Side-chain changes in a minibinder against a Boletus lectin/glucanase

The target is a concanavalin A-like lectin/glucanase from Boletus, or possibly one domain of it.

Target sequence: MRFNSGLISCLLLASAVLAGSYQSQQLNLLKRSPQIQDNSELAGASIDSGGIGTFNTITGIFVAPILSGDRDSAVVVWMSIDSDDNSNGCSSHVVASLISTVTSDGTQHQASMRWFPHPWVDFPLNMVSGDRVQVTFNSSDLLRGQSVTKEFRTNDSLCGRYADWMVGRVAANGGVPLANFSRLTIQSTSAGAQGAHSYGPAAATTLFQMPTDHGVVKPITDSDSISIDASGM

Starting minibinder: MEVIIVIERPFKKKGGEEVTLAIVIELVDPDDDDDDDDDALFEVTIIYRSGDDVEAYVTGEMTRKEYEELLKELEEEE

The two are predicted to dock like this:
Amino acid sequence: MRFNSGLISCLLLASAVLAGSYQSQQLNLLKRSPQIQDNSELAGASIDSGGIGTFNTITGIFVAPILSGDRDSAVVVWMSIDSDDNSNGCSSHVVASLISTVTSDGTQHQASMRWFPHPWVDFPLNMVSGDRVQVTFNSSDLLRGQSVTKEFRTNDSLCGRYADWMVGRVAANGGVPLANFSRLTIQSTSAGAQGAHSYGPAAATTLFQMPTDHGVVKPITDSDSISIDASGM
Amino acid sequence: MEVIIVIERPFKKKGGEEVTLAIVIELVDPDDDDDDDDDALFEVTIIYRSGDDVEAYVTGEMTRKEYEELLKELEEEE
């Protein structure tokens, strides 16, 4: 194992101090009531760490759905760290997504990821409805100097400020109709911050709901899951 | 940085044995000097699980096209 001895000593001391402060800030996040906002394109949960923590992992498990609705209607399930907004000088974000589309051959699925500003990468998966899909993003690389493989080489940095679990439309302003689903659940949801603390959707600072002509698509959060309820559509 | 996707499904092998098929895909190299994802590299593990019996096959690094060929071979086992 390759490491810097001076860095290890500093990390141990910093960890003790940060653990105390981190626990206090974590408690404050858990006590806050989320802000509820309407969004025409998405529903889900967002955690704003308040700039004091750095999310470096996000995960979730869901089942690739069976959809109904008009041909070419679709839905996207995604999870991300940070976003494309320019707040706080952040120039990067990472997103992993599954687009599910109603086709003449049933529901078709495409999993993709992006570390912005790098191009989208499509995962070449032959997915079918009913597949249990686990997505894990992890920028922790404690073993990086020991397990020599290719490194992702980028000068862009994640701020690690936001952790999101979302369900939404593929295209804005009704360009692609939203497919009919009754409920999409992402389970085992966890966003890890530097310092070994993790948060689930119950720690959301903002909940987004999506008004439609037929009702409101709403997030329902738990400590380790989020359900997007479209049963009133 | 690691992005890992795991897919699990029921699967029926040739000869009728029912197992759980798991496909673990890790993005190894996004090929960030190119706007085309055809050069991205993945590491794939194919797992067949039946009760306590586990049979796993780890690939080396492979391109999208090489993985699509592997999926075709797996479908031929049905």

All structures and binding effects described here are computed predictions, and none is an experimental finding.

The first candidate carries L27→Y/I47→V, in the binder's second and third strands. Predicted affinity is essentially unchanged, and the starting design remains the current lead. Tyrosine lies against the same target residues as leucine did, M113, V121 and F123, while V47 reaches target I8 from a position that had no stable contact. The pose shifts, and binder E75 loses its hydrogen bond to target N126. Gains and losses may cancel.

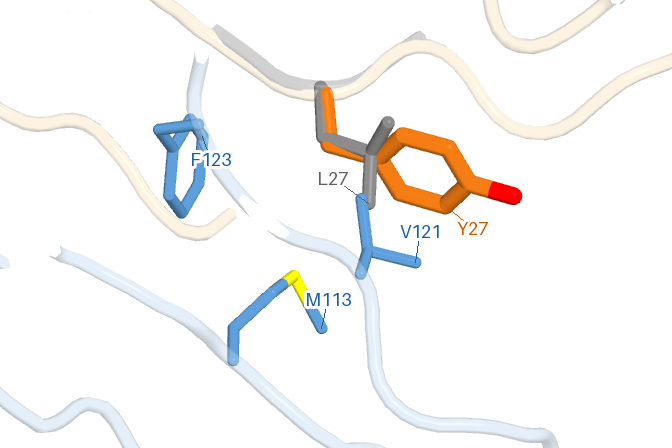
L27→Y beside target M113, V121 and F123, with the old side chain gray, the new one orange and target residues blue. Only one of the repeated predictions is pictured each time, with dashes for its possible hydrogen bonds; some don't hold up in repeat predictions, and the text doesn't count them.

With F42→G, in the third strand, predicted affinity falls sharply. The phenylalanine rests on V121, F123 and P124, a nonpolar stretch of target loop, and without it the model cannot place the binder reliably. Glycine leaves that surface uncovered and probably weakens the strand as well.

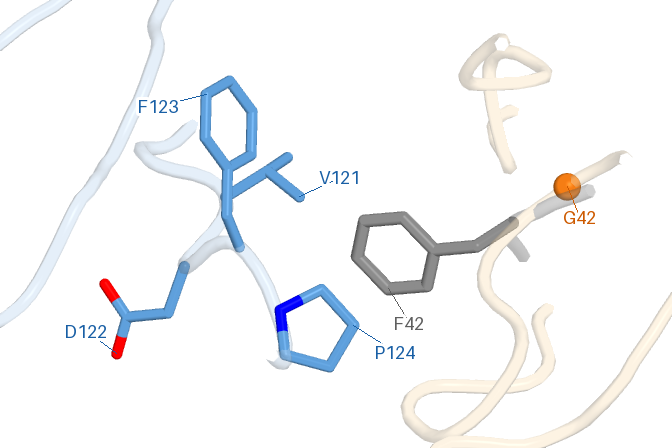
F42→G beside target V121, F123 and P124.

The pair M1→I/I4→T, at the binder's N terminus and in its first strand, is less likely to bind, by the model. In the current lead, M1 touches target W115, and the backbone of I4 hydrogen-bonds to that of target T136. The candidate has no dependable pose. Threonine could make the same backbone bond, so side-chain shape or polarity is the likelier cause, but the two changes cannot be separated.

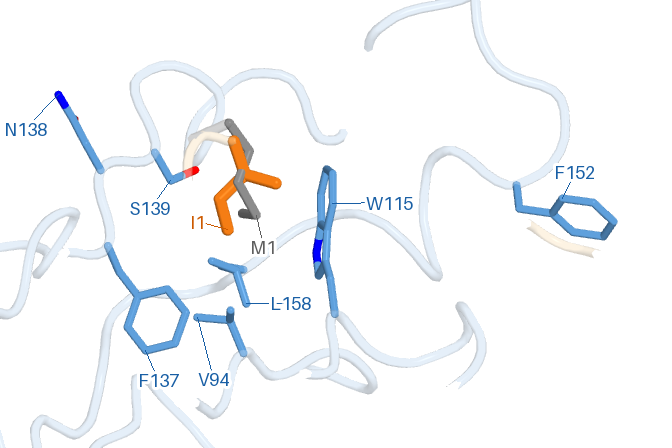
M1→I near target V94, W115 and F137.

L27→S/D32→K alters the second strand and the acidic loop after it. Predicted affinity falls steeply, and no clear binding arrangement emerges. L27 had covered target M113, V121 and F123, whereas D32 only grazed target H118. A small polar serine on that hydrophobic patch is a plausible cause, though the charge reversal may contribute.

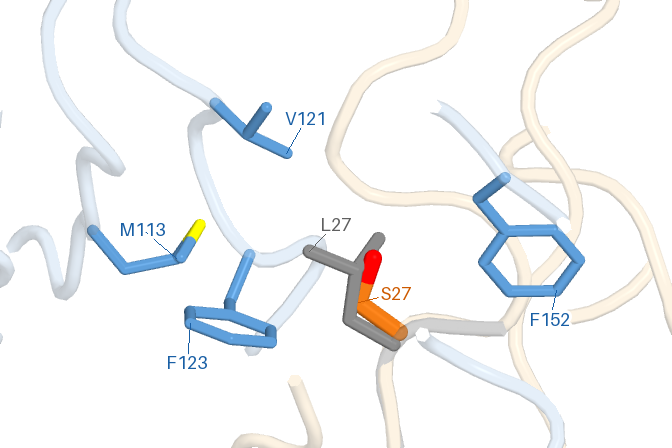
L27→S beside target M113, V121 and F123.

T59→E, in the fourth strand, leaves predicted affinity about level, and the change is not kept. Neither residue makes a lasting contact with the target, so the added charge apparently has nothing there to attract or repel.

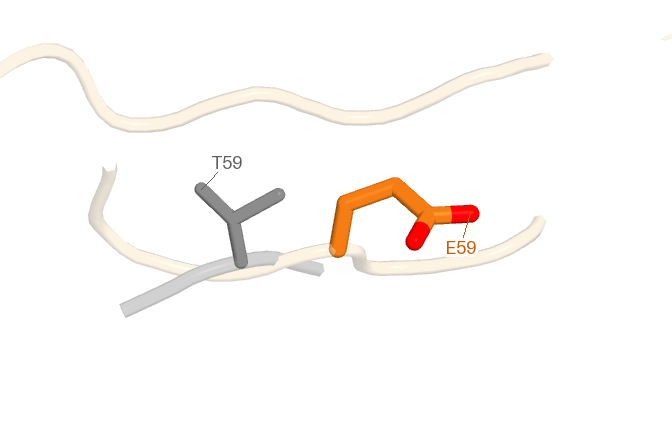
T59→E, with no target residue near enough to show.

The next candidate combines I25→M in the second strand with E68→N in the helix. Predicted affinity rises markedly, and this becomes the current lead. Isoleucine touched target F123 and L125; methionine keeps both and adds P124. N68 has no persistent contact where glutamate had brushed P124. The helix also gives up the contact of Y67 with target L125 and those of L71 and E75 with target N126. A longer, flexible nonpolar side chain may follow the target loop more closely, but neither change is tested alone, so the gain belongs to the pair.

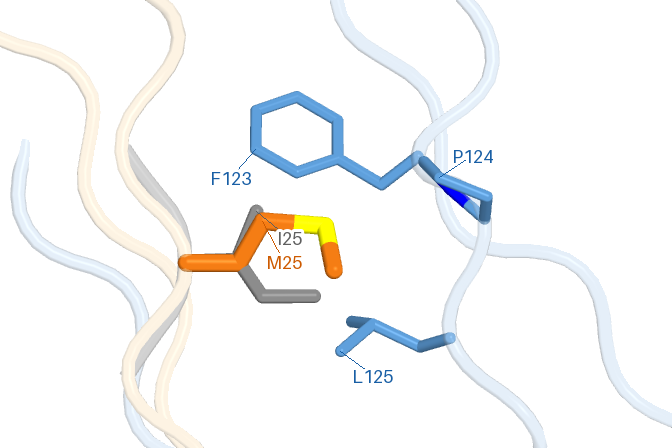
I25→M beside target F123, P124 and L125.

After E18→I, in the second strand, the design is about as likely to bind as before, by the model, and the current lead stands. Neither glutamate nor isoleucine engages the target consistently. Added hydrophobicity seems to bring nothing without a surface to cover.

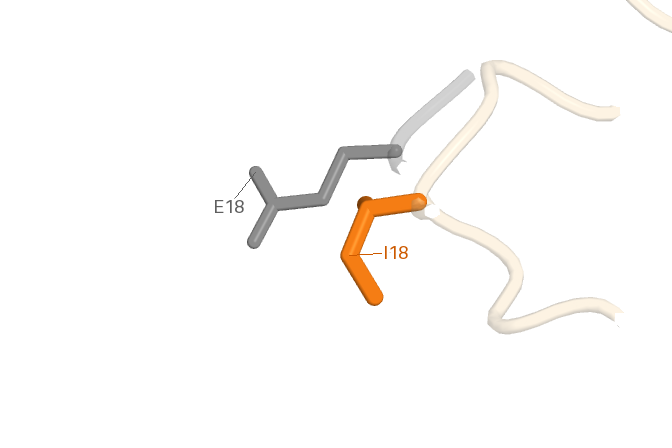
E18→I, with no target residue in range.

F42→L revisits the third strand, and predicted affinity falls a long way. The ring's contacts with target V121, F123 and P124 are removed, and the pose becomes uncertain. Since both leucine and glycine fare badly, nonpolar character alone appears insufficient: the site probably needs the size and flat face of an aromatic ring.

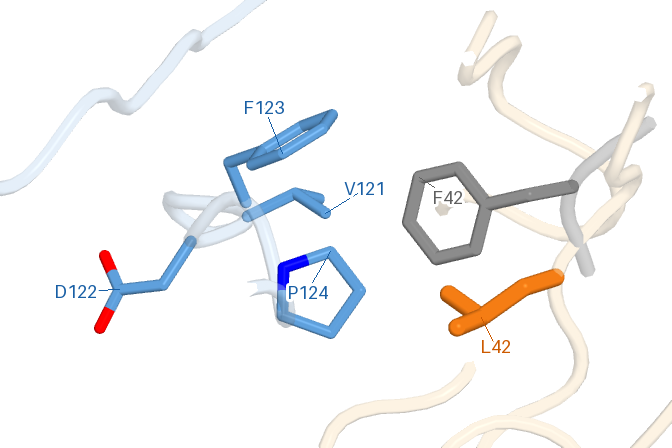
F42→L next to target V121, F123 and P124.

For L71→I, in the helix, predicted affinity holds roughly steady, so leucine stays. Both isomers only skim target N126, which may explain why branching matters little. Binder D37 is no longer close to the like charge of target D122, but that relief brings no evident benefit.

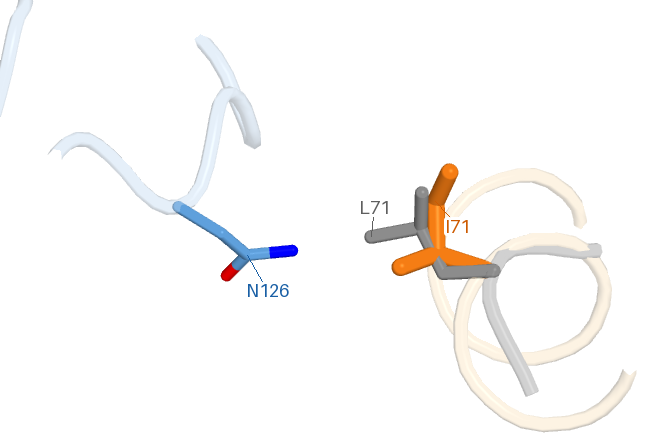
L71→I near target N126.

Y67→D, one helical turn earlier, makes the design far less likely to bind, by the model. The tyrosine lies against target P124, and the aspartate candidate has no well-defined pose. Aromatic rings pack well against proline, whereas a short carboxylate covers little and is costly to shield from water. The change may also disturb the binder's own packing.

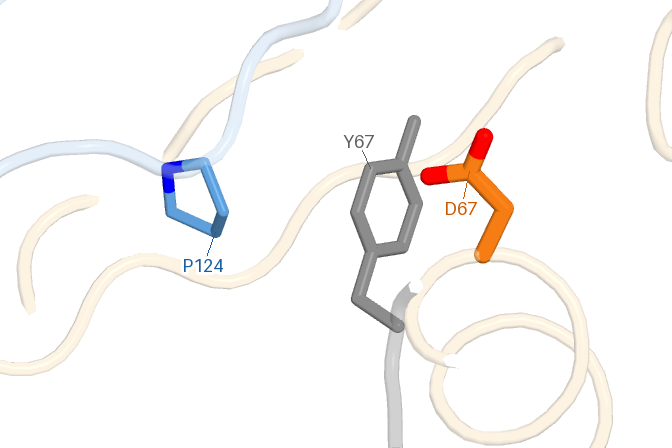
Y67→D beside target P124.

The change I7→R lies in the first strand. Predicted affinity falls heavily. Isoleucine sits among target L125, M127 and V133, and with arginine the model finds no convincing complex. Although target D131 is nearby, the immediate surroundings are hydrophobic and probably cannot accommodate a long, charged side chain.

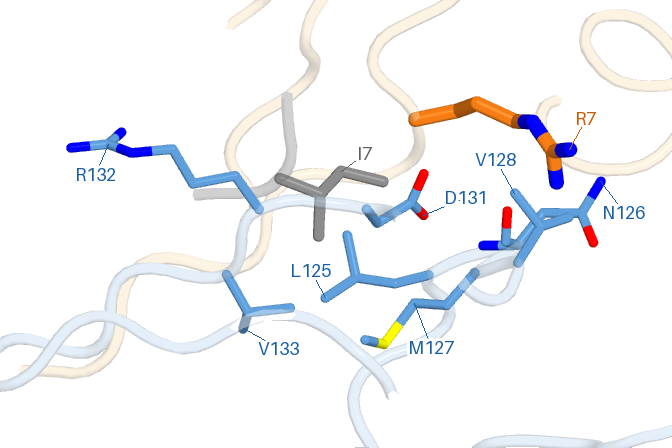
I7→R among target L125, M127, D131 and V133.

When the second strand takes M25→S, predicted affinity falls substantially. Of methionine's target partners F123, P124 and L125, serine retains only F123. The pose shifts, and binder M1 loses its contacts with target M113 and L142 and its backbone hydrogen bond to target D141. New contacts from binder I7 to target D131 and from binder Y67 to target L125 do not compensate. Position 25 appears to need nonpolar bulk, which both isoleucine and methionine supply.

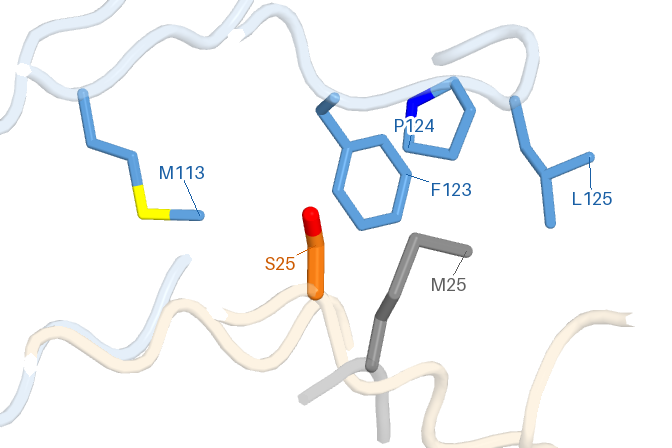
M25→S beside target F123, P124 and L125.

D35→N removes one charge from the binder's acidic loop. Predicted affinity rises, and the candidate takes over as the current lead. Aspartate made only glancing contact with target P119, while asparagine settles against target V121. Binder P30 now meets target W115, and binder M1 exchanges target M113 and D141 for V94 and S139, although binder V3 loses target F123. A neutral amide is presumably easier to place against valine, and less repulsion within the run of aspartates may help the loop approach.

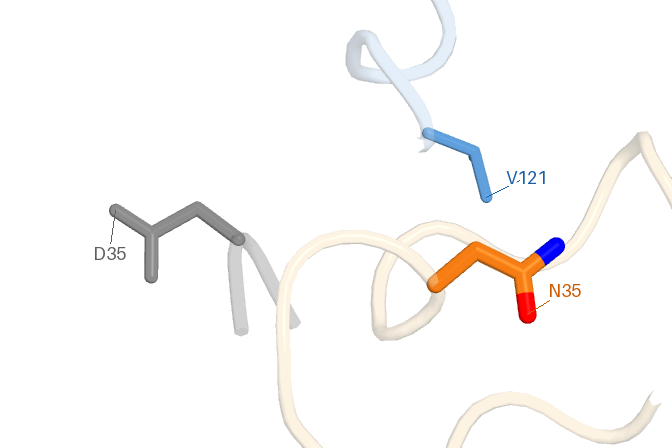
D35→N beside target V121.

L27→Y is now tried alone in the second strand, and the result is less likely to bind, by the model. Tyrosine again preserves the contacts with target M113, V121 and F123. However, binder P30 and D31 both leave target W115, and D31 loses its backbone hydrogen bond to target H118. The larger ring may displace the adjoining loop. Its earlier neutral showing came alongside I47→V and before the loop had this arrangement, so tolerance of tyrosine seems to depend on context. Leucine is retained.

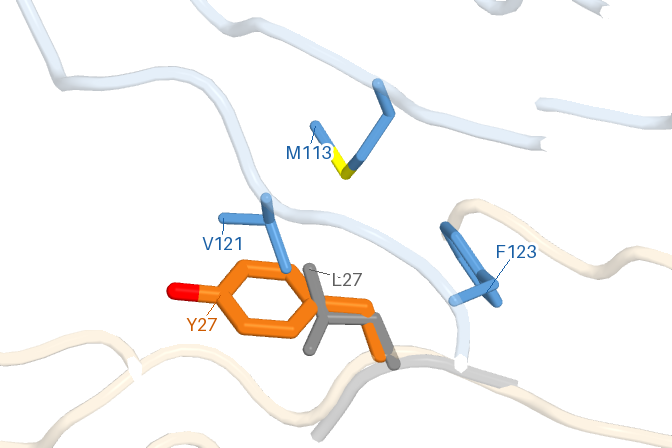
L27→Y alone, beside target M113, V121 and F123.

With V6→I, in the first strand, predicted affinity hardly moves, and the current lead is unchanged. The backbone hydrogen bond to target Q134 persists, and isoleucine adds a side-chain contact with the same residue. Both amino acids suit a strand, and the backbone pairing is probably what matters most here.

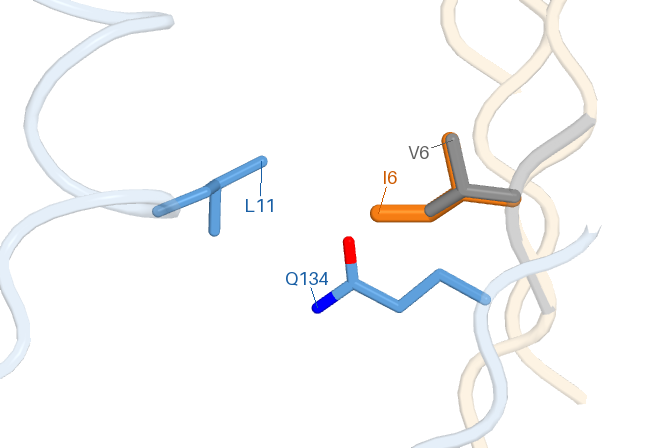
V6→I near target L11 and Q134.

The best design overall carries I25→M/D35→N/E68→N. Its predicted affinity is far above that of the starting design, and its interface is modelled with confidence.

Final minibinder: MEVIIVIERPFKKKGGEEVTLAIVMELVDPDDDDNDDDDALFEVTIIYRSGDDVEAYVTGEMTRKEYNELLKELEEEE

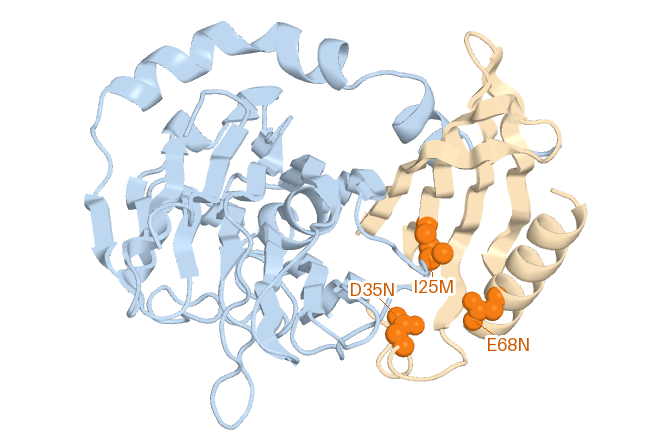
The final complex, with the target pale blue, the binder pale orange and the changed side chains as orange spheres.

The predictions favor a binder that pairs a strand with the target's strand and covers the hydrophobic surface beside it. Binder E2, I4, V6 and E8 make backbone hydrogen bonds to target N138, T136, Q134 and R132, respectively, and binder E8 and R9 form salt bridges with target R132 and D131. The intervening V3, I5 and I7 supply nonpolar packing, with I7 fitting among target L125, M127 and V133.

Over the target loop from V121 to L125, the favored binder side chains are a long nonpolar methionine at 25, leucine at 27, and aromatic rings at 42 and 67. A neutral asparagine is preferred to aspartate at 35. N68, which hydrogen-bonds to target N126 in the final complex, is supported only together with M25, and M1 and I4 are best left as they are.

The predictions argue against charged replacements at 7 or 67, serine at 25, a smaller side chain at 42, and tyrosine at 27 once the adjoining loop lies on target W115. Serine at 27 is also suspect, though it is tried only in a pair. The changes tried at 6, 18, 59 and 71 make little predicted difference.